Side-chain substitutions in a minibinder against acylphosphatase

The target is acylphosphatase, with the sequence: MPTARFIVSGRVQGVFYRASTHGQALALGVAGHARNRPDGSVEVLACGTAEALDALERWLHQGPSAARVETVSREDLPEQDLHGFHTG

The starting design is a 64-residue minibinder, with the sequence: MSVKEILIDIAIYIYVILQRLKAILAAGYDSEKIKSAIKKLEETGTLVDKEIDRLDREERAANQ

Predicted structure:
């Protein structure tokens, strides 16, 4: 399955971002995780169809209403076979 | 199931409820009560996420 890592910067921790990302990933059939990094960014690892990853990327730029997303960087990774989505 | 895992589940449920309430407004239903409920749930989701973050930080400190 296509796989990508996103690094999301801005006011994105403590604003419901990880759970909202998790909910979007479930809706899109995307596996992976969303994790807070010590530098204040959120790492999102996503595995799904190319269309699902593109849709998730568009949502990541917006986020929940309390978030203020400044950048979303994308790194495409070798295809993987991940199961479920995890927060934390 | 740990407290952190329970809070993560709760946060996901809050997100799902929020999406349903927002869909009602997107369909044209005009209600100040629904708008207020959305705002309160967004605030609740933020509080839950902050507690999850605190527990994450405790785990990282304990594992270093």
């Amino acid at each position: 399955m296509p796989t990508a890592r996103f690094i999301v910067s801005g006011r994105v921790q403590g604003v419901f971002y990880r759970a909202s990302t998790h909910g979007q990933a479930l809706a899109l059939g995307v596996a992976g995780h969303a994790r807070n990094r010590p530098d204040g960014s959120v790492e999102v690892l996503a595995c799904g169809t190319a269309e699902a990853l593109d849709a998730l990327e568009r949502w990541l730029h917006q986020g929940p209403s309390a978030a203020r997303v400044e950048t979303v960087s994308r790194e495409d990774l070798p295809e993987q076979d991940l199961h479920g989505f995890h927060t934390g | 199931m740990s407290v952190k895992e329970i809070l993560i589940d709760i946060a996901i449920y809050i997100y799902v409820i929020l999406q349903r309430l927002k869909a009602i407004l997107a369909a044209g239903y005009d209600s100040e009560k629904i708008k207020s409920a959305i705002k309160k749930l967004e605030e609740t989701g933020t509080l839950v996420d902050k507690e999850i973050d605190r527990l994450d930080r405790e785990e990282r400190a304990a594992n270093q």

All structures and binding effects described here are computed predictions that await experimental testing.

1. Binding is evaluated for the binder mutation G45V, which is predicted to hurt it severely relative to the starting design. G45, in the binder's second helix, lies just within reach of target F16, and with valine in its place no reliable complex can be modelled. Glycine has no side chain, so a plausible reading is that the branched valine takes up room needed by the target's aromatic ring. The starting design is retained.

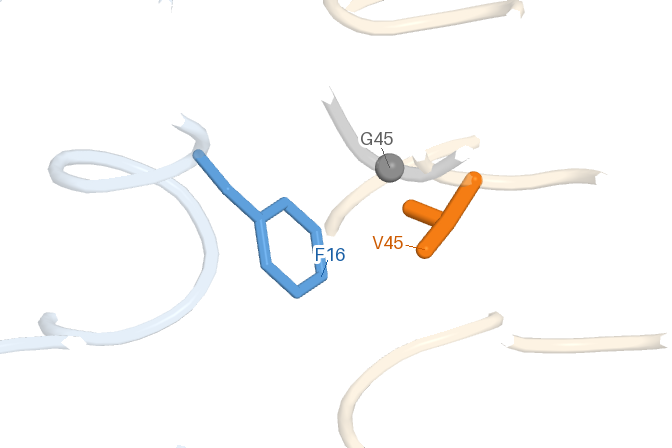
G45V beside target F16, with the old side chain in gray, the new one in orange and the target in blue. Here and below, any dashes link polar atoms that lie close in one sampled model; the discussion ignores those that don't recur across predictions.

2. The K50Q mutant should bind the target more tightly than the starting design. In the binder's second helix, K50 rests against G14 in a target loop. Glutamine preserves that contact and adds a hydrogen bond to the G14 backbone. A glycine leaves its main chain accessible to a polar partner such as an amide, which probably accounts for the gain. K50Q is carried forward.

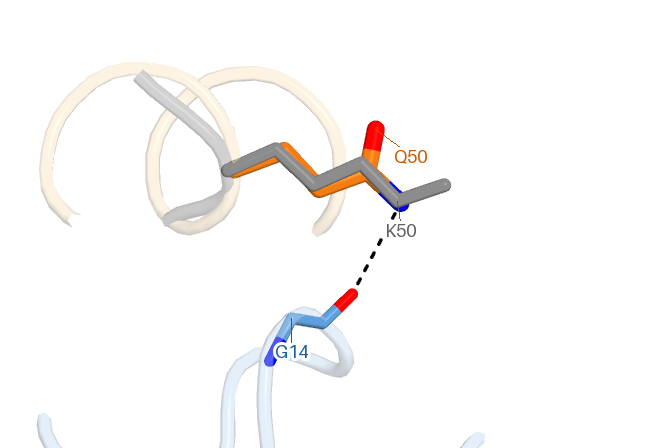
The K50Q site and target G14.

3. I14M is predicted to render the binder less potent than the best design so far. I14, in the binder's first helix, sits against target F16, whereas methionine only grazes the ring. Both side chains are hydrophobic, so the difference is likely one of shape, with compact isoleucine supporting the ring better than a flexible, unbranched chain. Isoleucine stays.

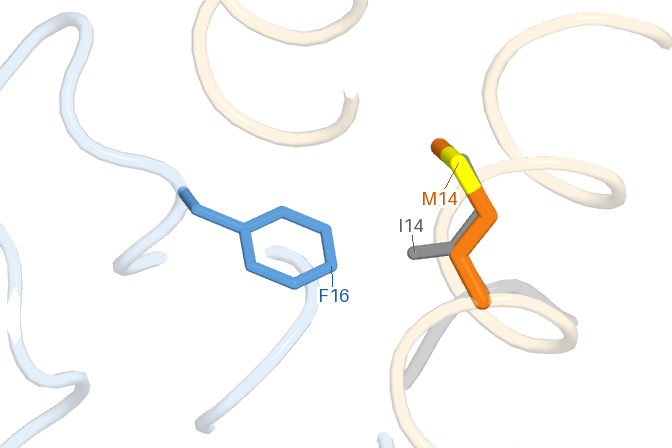
I14M shown with target F16.

4. In the model, the E42K mutant engages the target far less strongly than the best design so far. E42, in the binder's second helix, forms a hydrogen bond to S65 in a target loop, and the lysine mutant has no dependable bound arrangement. A carboxylate can accept a hydrogen bond from serine, while lysine cannot and also reverses the charge. Either difference could contribute, and E42 is kept.

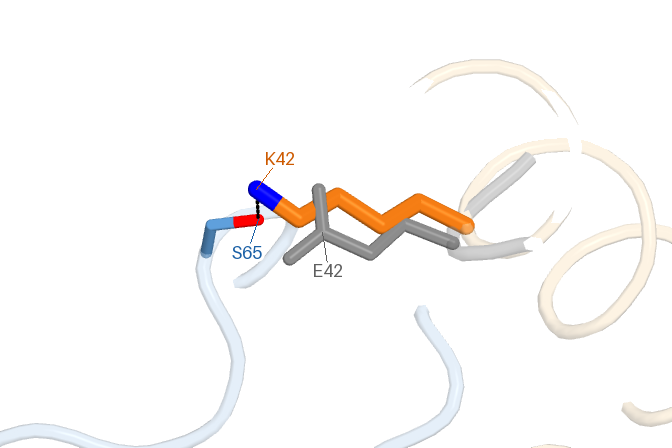
E42K in the vicinity of target S65.

5. The mutation under evaluation is G45M, and the resulting binder is expected to be much looser than the best design so far. The faint contact between binder G45 and target F16 gives way to a complex whose geometry is uncertain. Flexible methionine fares poorly just as branched valine does, suggesting that the difficulty is side-chain volume itself. Glycine remains.

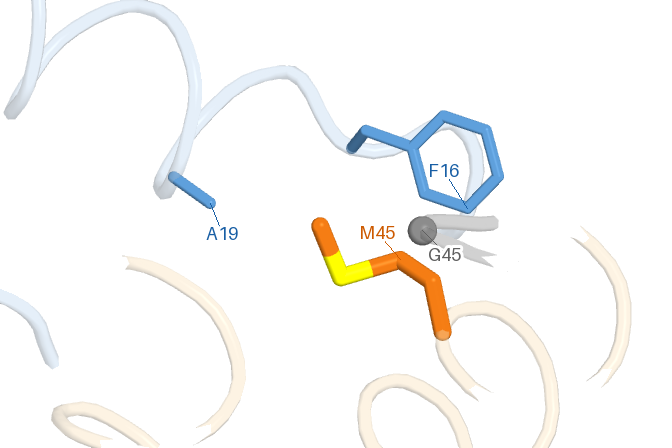
G45M with target F16 and A19.

6. For mutant A11L, predicted affinity is far lower than that of the best design so far. A11, in the binder's first helix, lightly brushes target F16 and A19, and the leucine mutant cannot be placed on the target with any certainty. A light contact need not imply an empty pocket: the alanine methyl may already occupy all the space available. The mutation is discarded.

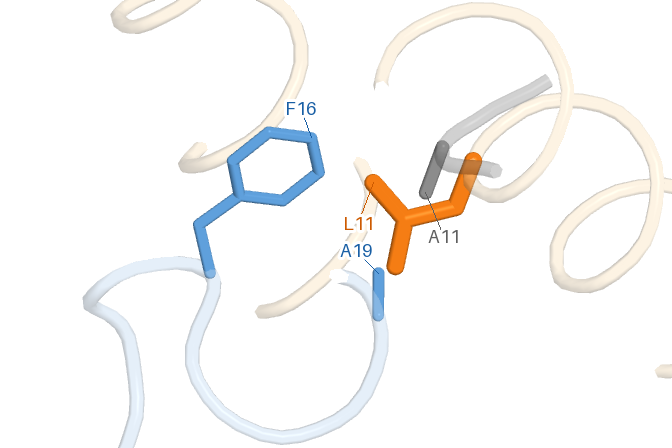
The A11L site next to target F16 and A19.

7. Binding is evaluated for I12Q/G45W, which is computed to impair it greatly compared with the best design so far. Before mutation, I12 in the binder's first helix leans on H22 in a target helix, and binder G45 skirts target F16. Afterwards there is no trustworthy bound structure. The large tryptophan could be sufficient cause, given the other results at position 45, so the effect of a polar residue at position 12 remains unknown. Neither mutation is kept.

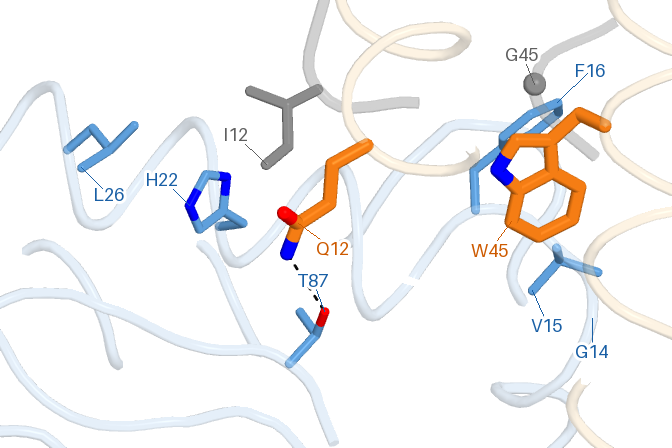
I12Q/G45W with target G14, V15, F16, H22, L26 and T87.

8. The Y15Q/Q50T mutant should bind much less tightly than the best design so far. Y15, in the binder's first helix, lies across target F16, S20, G23 and Q24 and hydrogen-bonds to Q24, while binder Q50 bonds to the target G14 backbone. The mutant yields no credible complex. Glutamine lacks the broad aromatic face of tyrosine, and threonine may be too short to reach the loop, but their costs cannot be separated. Y15 and Q50 both stay.

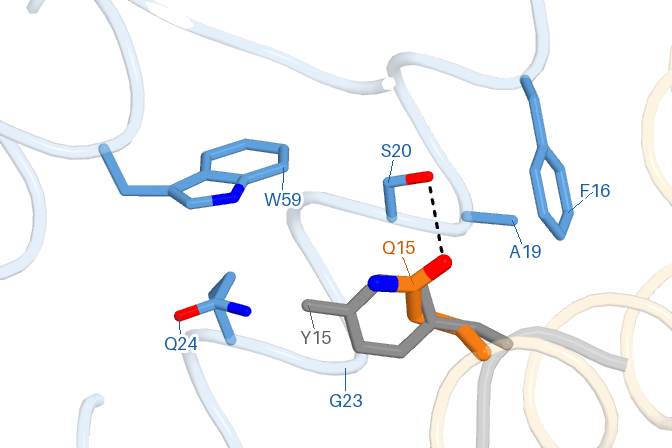
Y15Q among target F16, A19, S20, G23, Q24 and W59.

9. I12T/Y15M is expected to render the binder far less potent than the best design so far. Binder I12 and Y15 together cover a stretch of target helix that includes S20, H22, G23 and Q24, and without them the binding mode is unresolved. Threonine offers less nonpolar surface than isoleucine, and methionine has neither the ring nor the hydroxyl of tyrosine. Either loss might be responsible, and the pair is dropped.

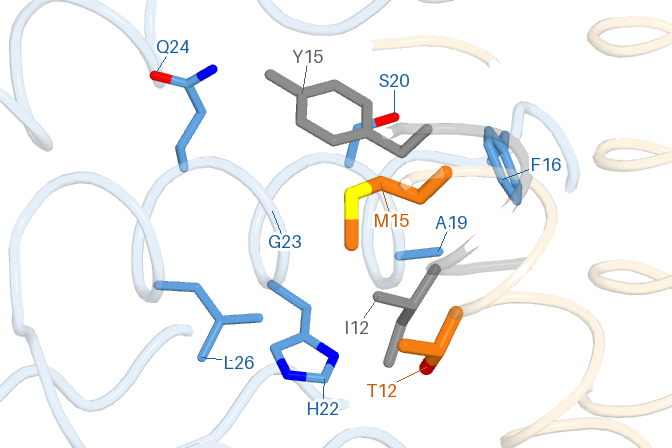
I12T/Y15M with target F16, A19, S20, H22, G23, Q24 and L26.

10. As modelled, the D56E mutant engages the target more strongly than the best design so far. From this position in the binder's second helix, both aspartate and glutamate form a salt bridge with target R18, so the contacts alone do not explain the gain. The additional methylene may let the side chain reach the target with less strain. D56E joins K50Q in the design.

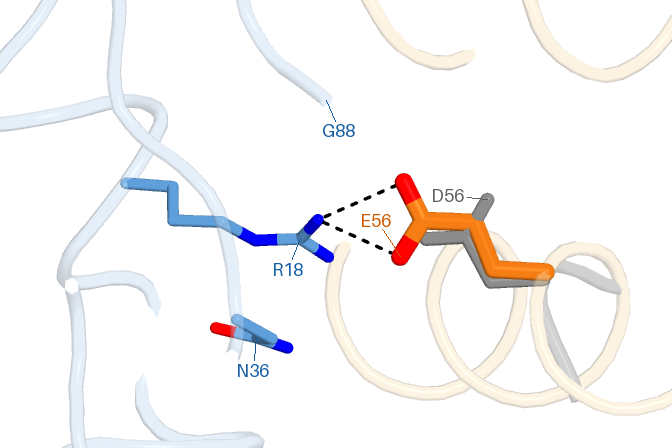
D56E near target R18, N36 and G88.

11. The mutation under evaluation is E56M, and the resulting binder is predicted to be about as tight as the best design so far. Methionine gives up the salt bridge to target R18 and instead rests against target G88. Elsewhere, binder D49 gains a backbone hydrogen bond with target R18 and loses its packing against target G14. These changes appear to balance, suggesting that reach may matter more than charge at position 56. With no clear gain, E56 is retained.

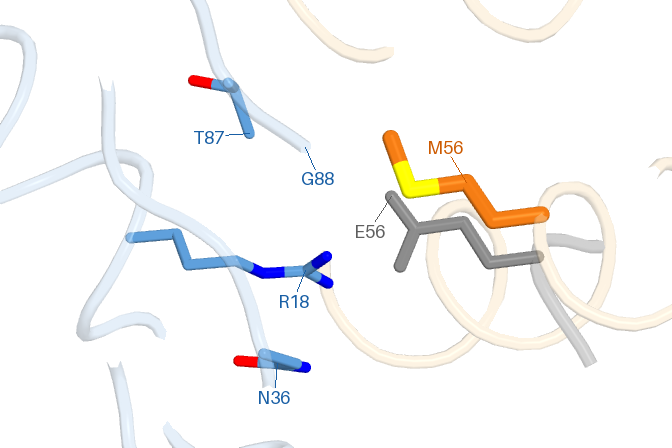
E56M alongside target R18, N36, T87 and G88.

12. For mutant E42F, computed affinity is far below that of the best design so far. Phenylalanine exchanges the hydrogen bond to target S65 for nonpolar contacts with target F16, P64 and A66, and binder Y15 loses its packing against target Q24. The new contacts evidently do not compensate. Taken with E42K, this suggests that the site prefers an acidic hydrogen-bond acceptor, and glutamate stays.

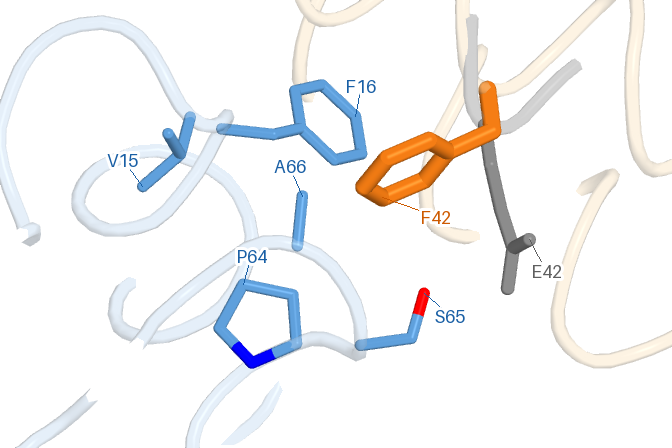
E42F with target V15, F16, P64, S65 and A66.

13. Binding is evaluated for A11M/Y15W, which is predicted to weaken it sharply against the best design so far. Binder A11 lies close to target F16 and A19, and binder Y15 spans target F16 and the adjoining helix. Enlarging both leaves no convincing docked structure. Crowding at position 11 would agree with A11L, so whether tryptophan alone is tolerated at position 15 is an open question. Both mutations are set aside.

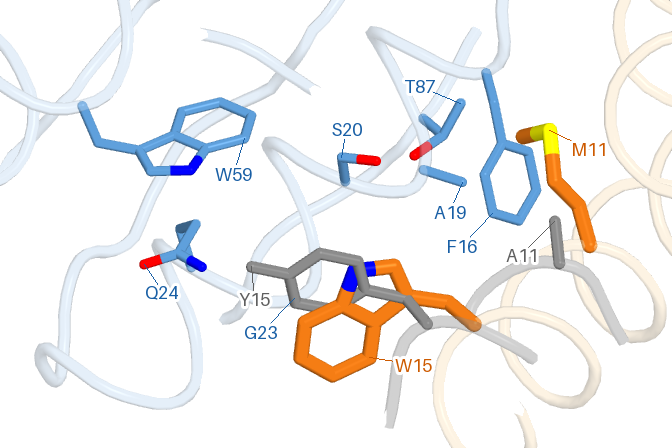
A11M/Y15W with target F16, A19, S20, G23, Q24, W59 and T87.

14. The T46V mutant should bind more tightly than the best design so far. T46, in the binder's second helix, makes only glancing contact with target G14, V15, F16 and A66, whereas valine settles against V15. The two side chains are nearly the same shape, with a methyl replacing a hydroxyl. The benefit therefore probably comes from presenting a nonpolar surface to a nonpolar neighbour while adding little bulk. T46V is carried forward.

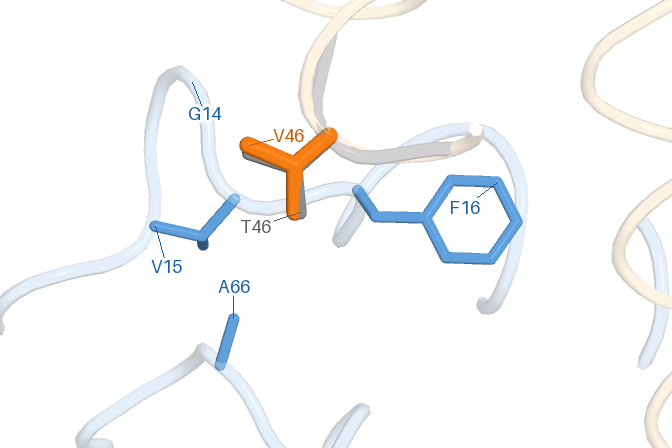
T46V beside target G14, V15, F16 and A66.

15. Q19L/Q50L is computed to render the binder much less potent than the best design so far. At position 19 in the binder's first helix, glutamine and leucine alike make only marginal contact with target Q24. Binder L50 still lies against target G14 but cannot hydrogen-bond to its backbone. That lost bond is the likelier cause, in keeping with K50Q, although a contribution from Q19L cannot be excluded. Both glutamines are kept.

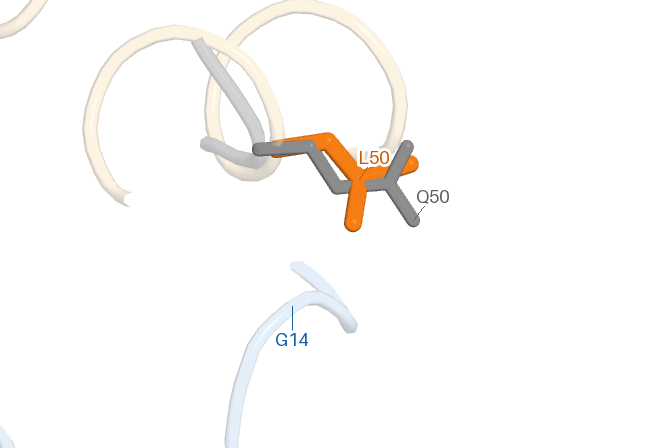
Q50L shown with target G14.

16. The modelled D53Y mutant engages the target far less strongly than the best design so far. D53, in the binder's second helix, hydrogen-bonds to target N36 in the starting design but at this stage only skims target R18 and N36. Tyrosine makes similarly faint contact with these and with target Q13, so the contacts do not explain so large a loss. Removing a negative charge near the arginine is one possible reason. D53 remains.

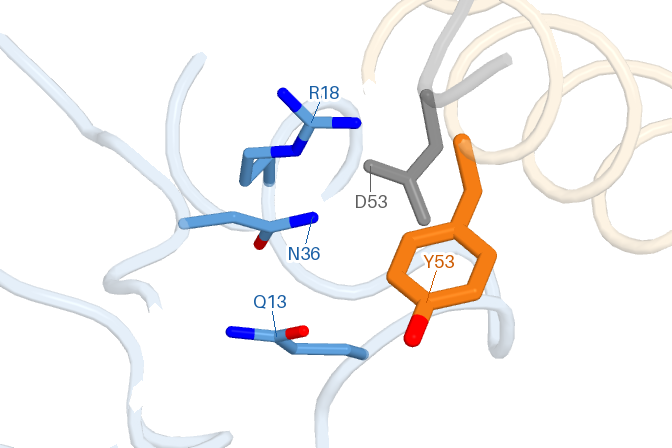
D53Y near target Q13, R18 and N36.

17. The mutation under evaluation is I52V, and the resulting binder is expected to be about as tight as the best design so far. Either side chain, on the binder's second helix, scarcely reaches target R18, so the lost carbon seems unimportant. Binder D53 gains a salt bridge with target R18 and hydrogen bonds to target N36 and the G14 backbone, yet these bring no clear overall benefit. I52 is retained.

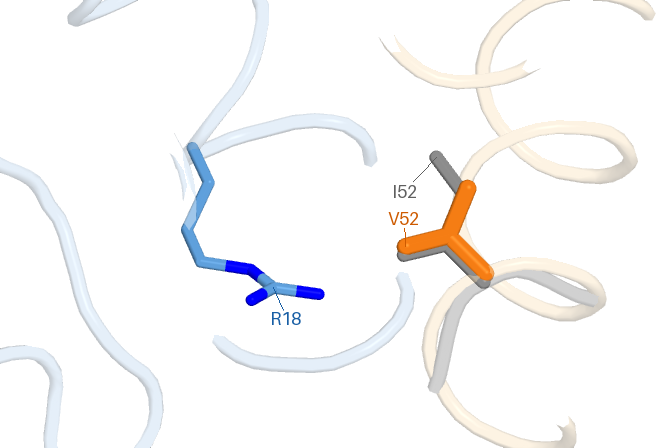
The I52V site and target R18.

18. For mutant I8L, predicted affinity is lower than that of the best design so far. At position 8 in the binder's first helix, both isomers lie against target T87. Binder D53 also gains a salt bridge with target R18 and a hydrogen bond to target N36, so the contacts leave the decline unexplained. Leucine branches farther from the backbone and may fit this surface less well. The mutation is not adopted.

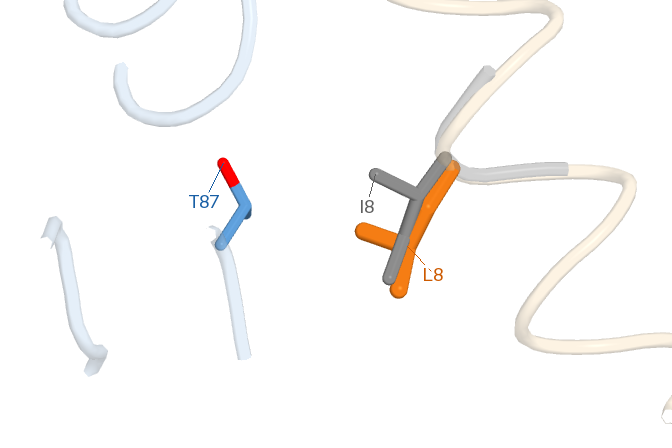
I8L next to target T87.

19. Binding is evaluated for I8M/L18I, which is predicted to improve it over the best design so far. In the binder's first helix, M8 maintains contact with target T87 and also reaches target A19, while I18 rests against target F16 as leucine does. Binder I12 gains contact with target A19, binder Y15 meets target W59, and binder D53 hydrogen-bonds to the target G14 backbone. The pair may seat the helix more snugly, but neither mutation is tested alone, so neither can take the credit. Both are kept.

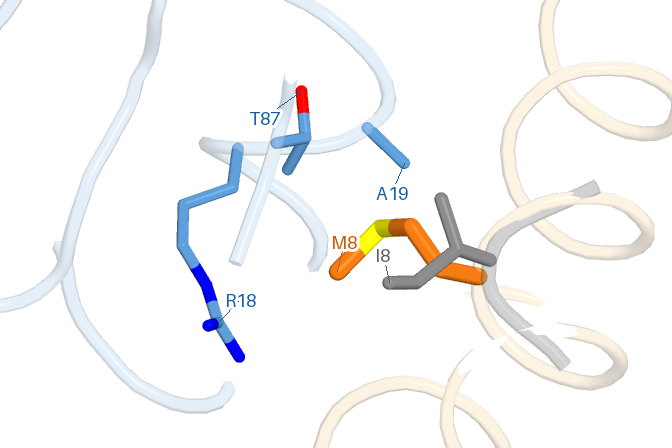
I8M with target R18, A19 and T87.

The best design overall is I8M/L18I/T46V/K50Q/D56E. It is predicted to bind far better than the starting design, and its interface is modelled with confidence. Its sequence is: MSVKEILMDIAIYIYVIIQRLKAILAAGYDSEKIKSAIKKLEETGVLVDQEIDRLEREERAANQ

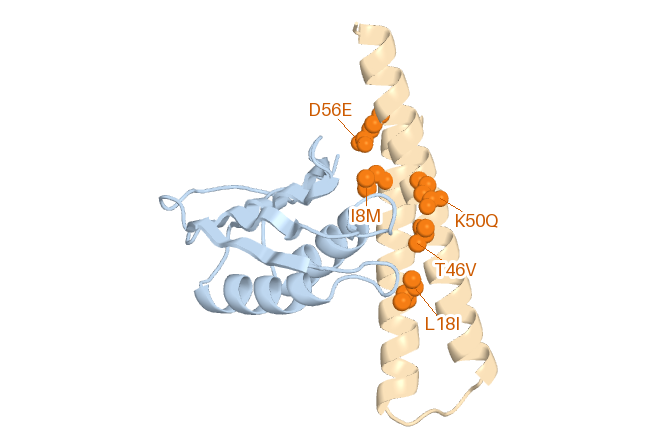
The whole final complex, with the target in pale blue, the binder in pale orange and the side chains that differ from the start as orange spheres.

The predictions favor a binder whose first helix presents a largely nonpolar face to target F16 and the helix that follows it. Binder I14 and I18 supply branched aliphatic surfaces for the F16 ring, while binder M8 and I12 cover target A19, H22 and T87. Binder Y15 provides an aromatic ring reaching from target F16 to W59, together with a hydrogen bond to target Q24. Every mutant lacking this tyrosine fares much worse, although each also carries a second mutation.

On the second helix, the predictions favor mostly polar side chains. Binder D49, which is never varied, hydrogen-bonds to the backbone of target G14, V15 and F16, and an amide at binder position 50 bonds to the same loop. Binder D49, D53 and E56 form salt bridges with target R18, though methionine serves about as well at position 56. Glutamate suits binder position 42, opposite target S65, and a small nonpolar valine suits position 46, opposite target V15.

The changes to avoid are added bulk at binder G45 and A11, lysine or phenylalanine at position 42, tyrosine at position 53 and, probably, loss of the amide at position 50. Even the conservative I14M and I8L lower predicted affinity, suggesting that the nonpolar surface of this target selects for side-chain shape as well as hydrophobicity.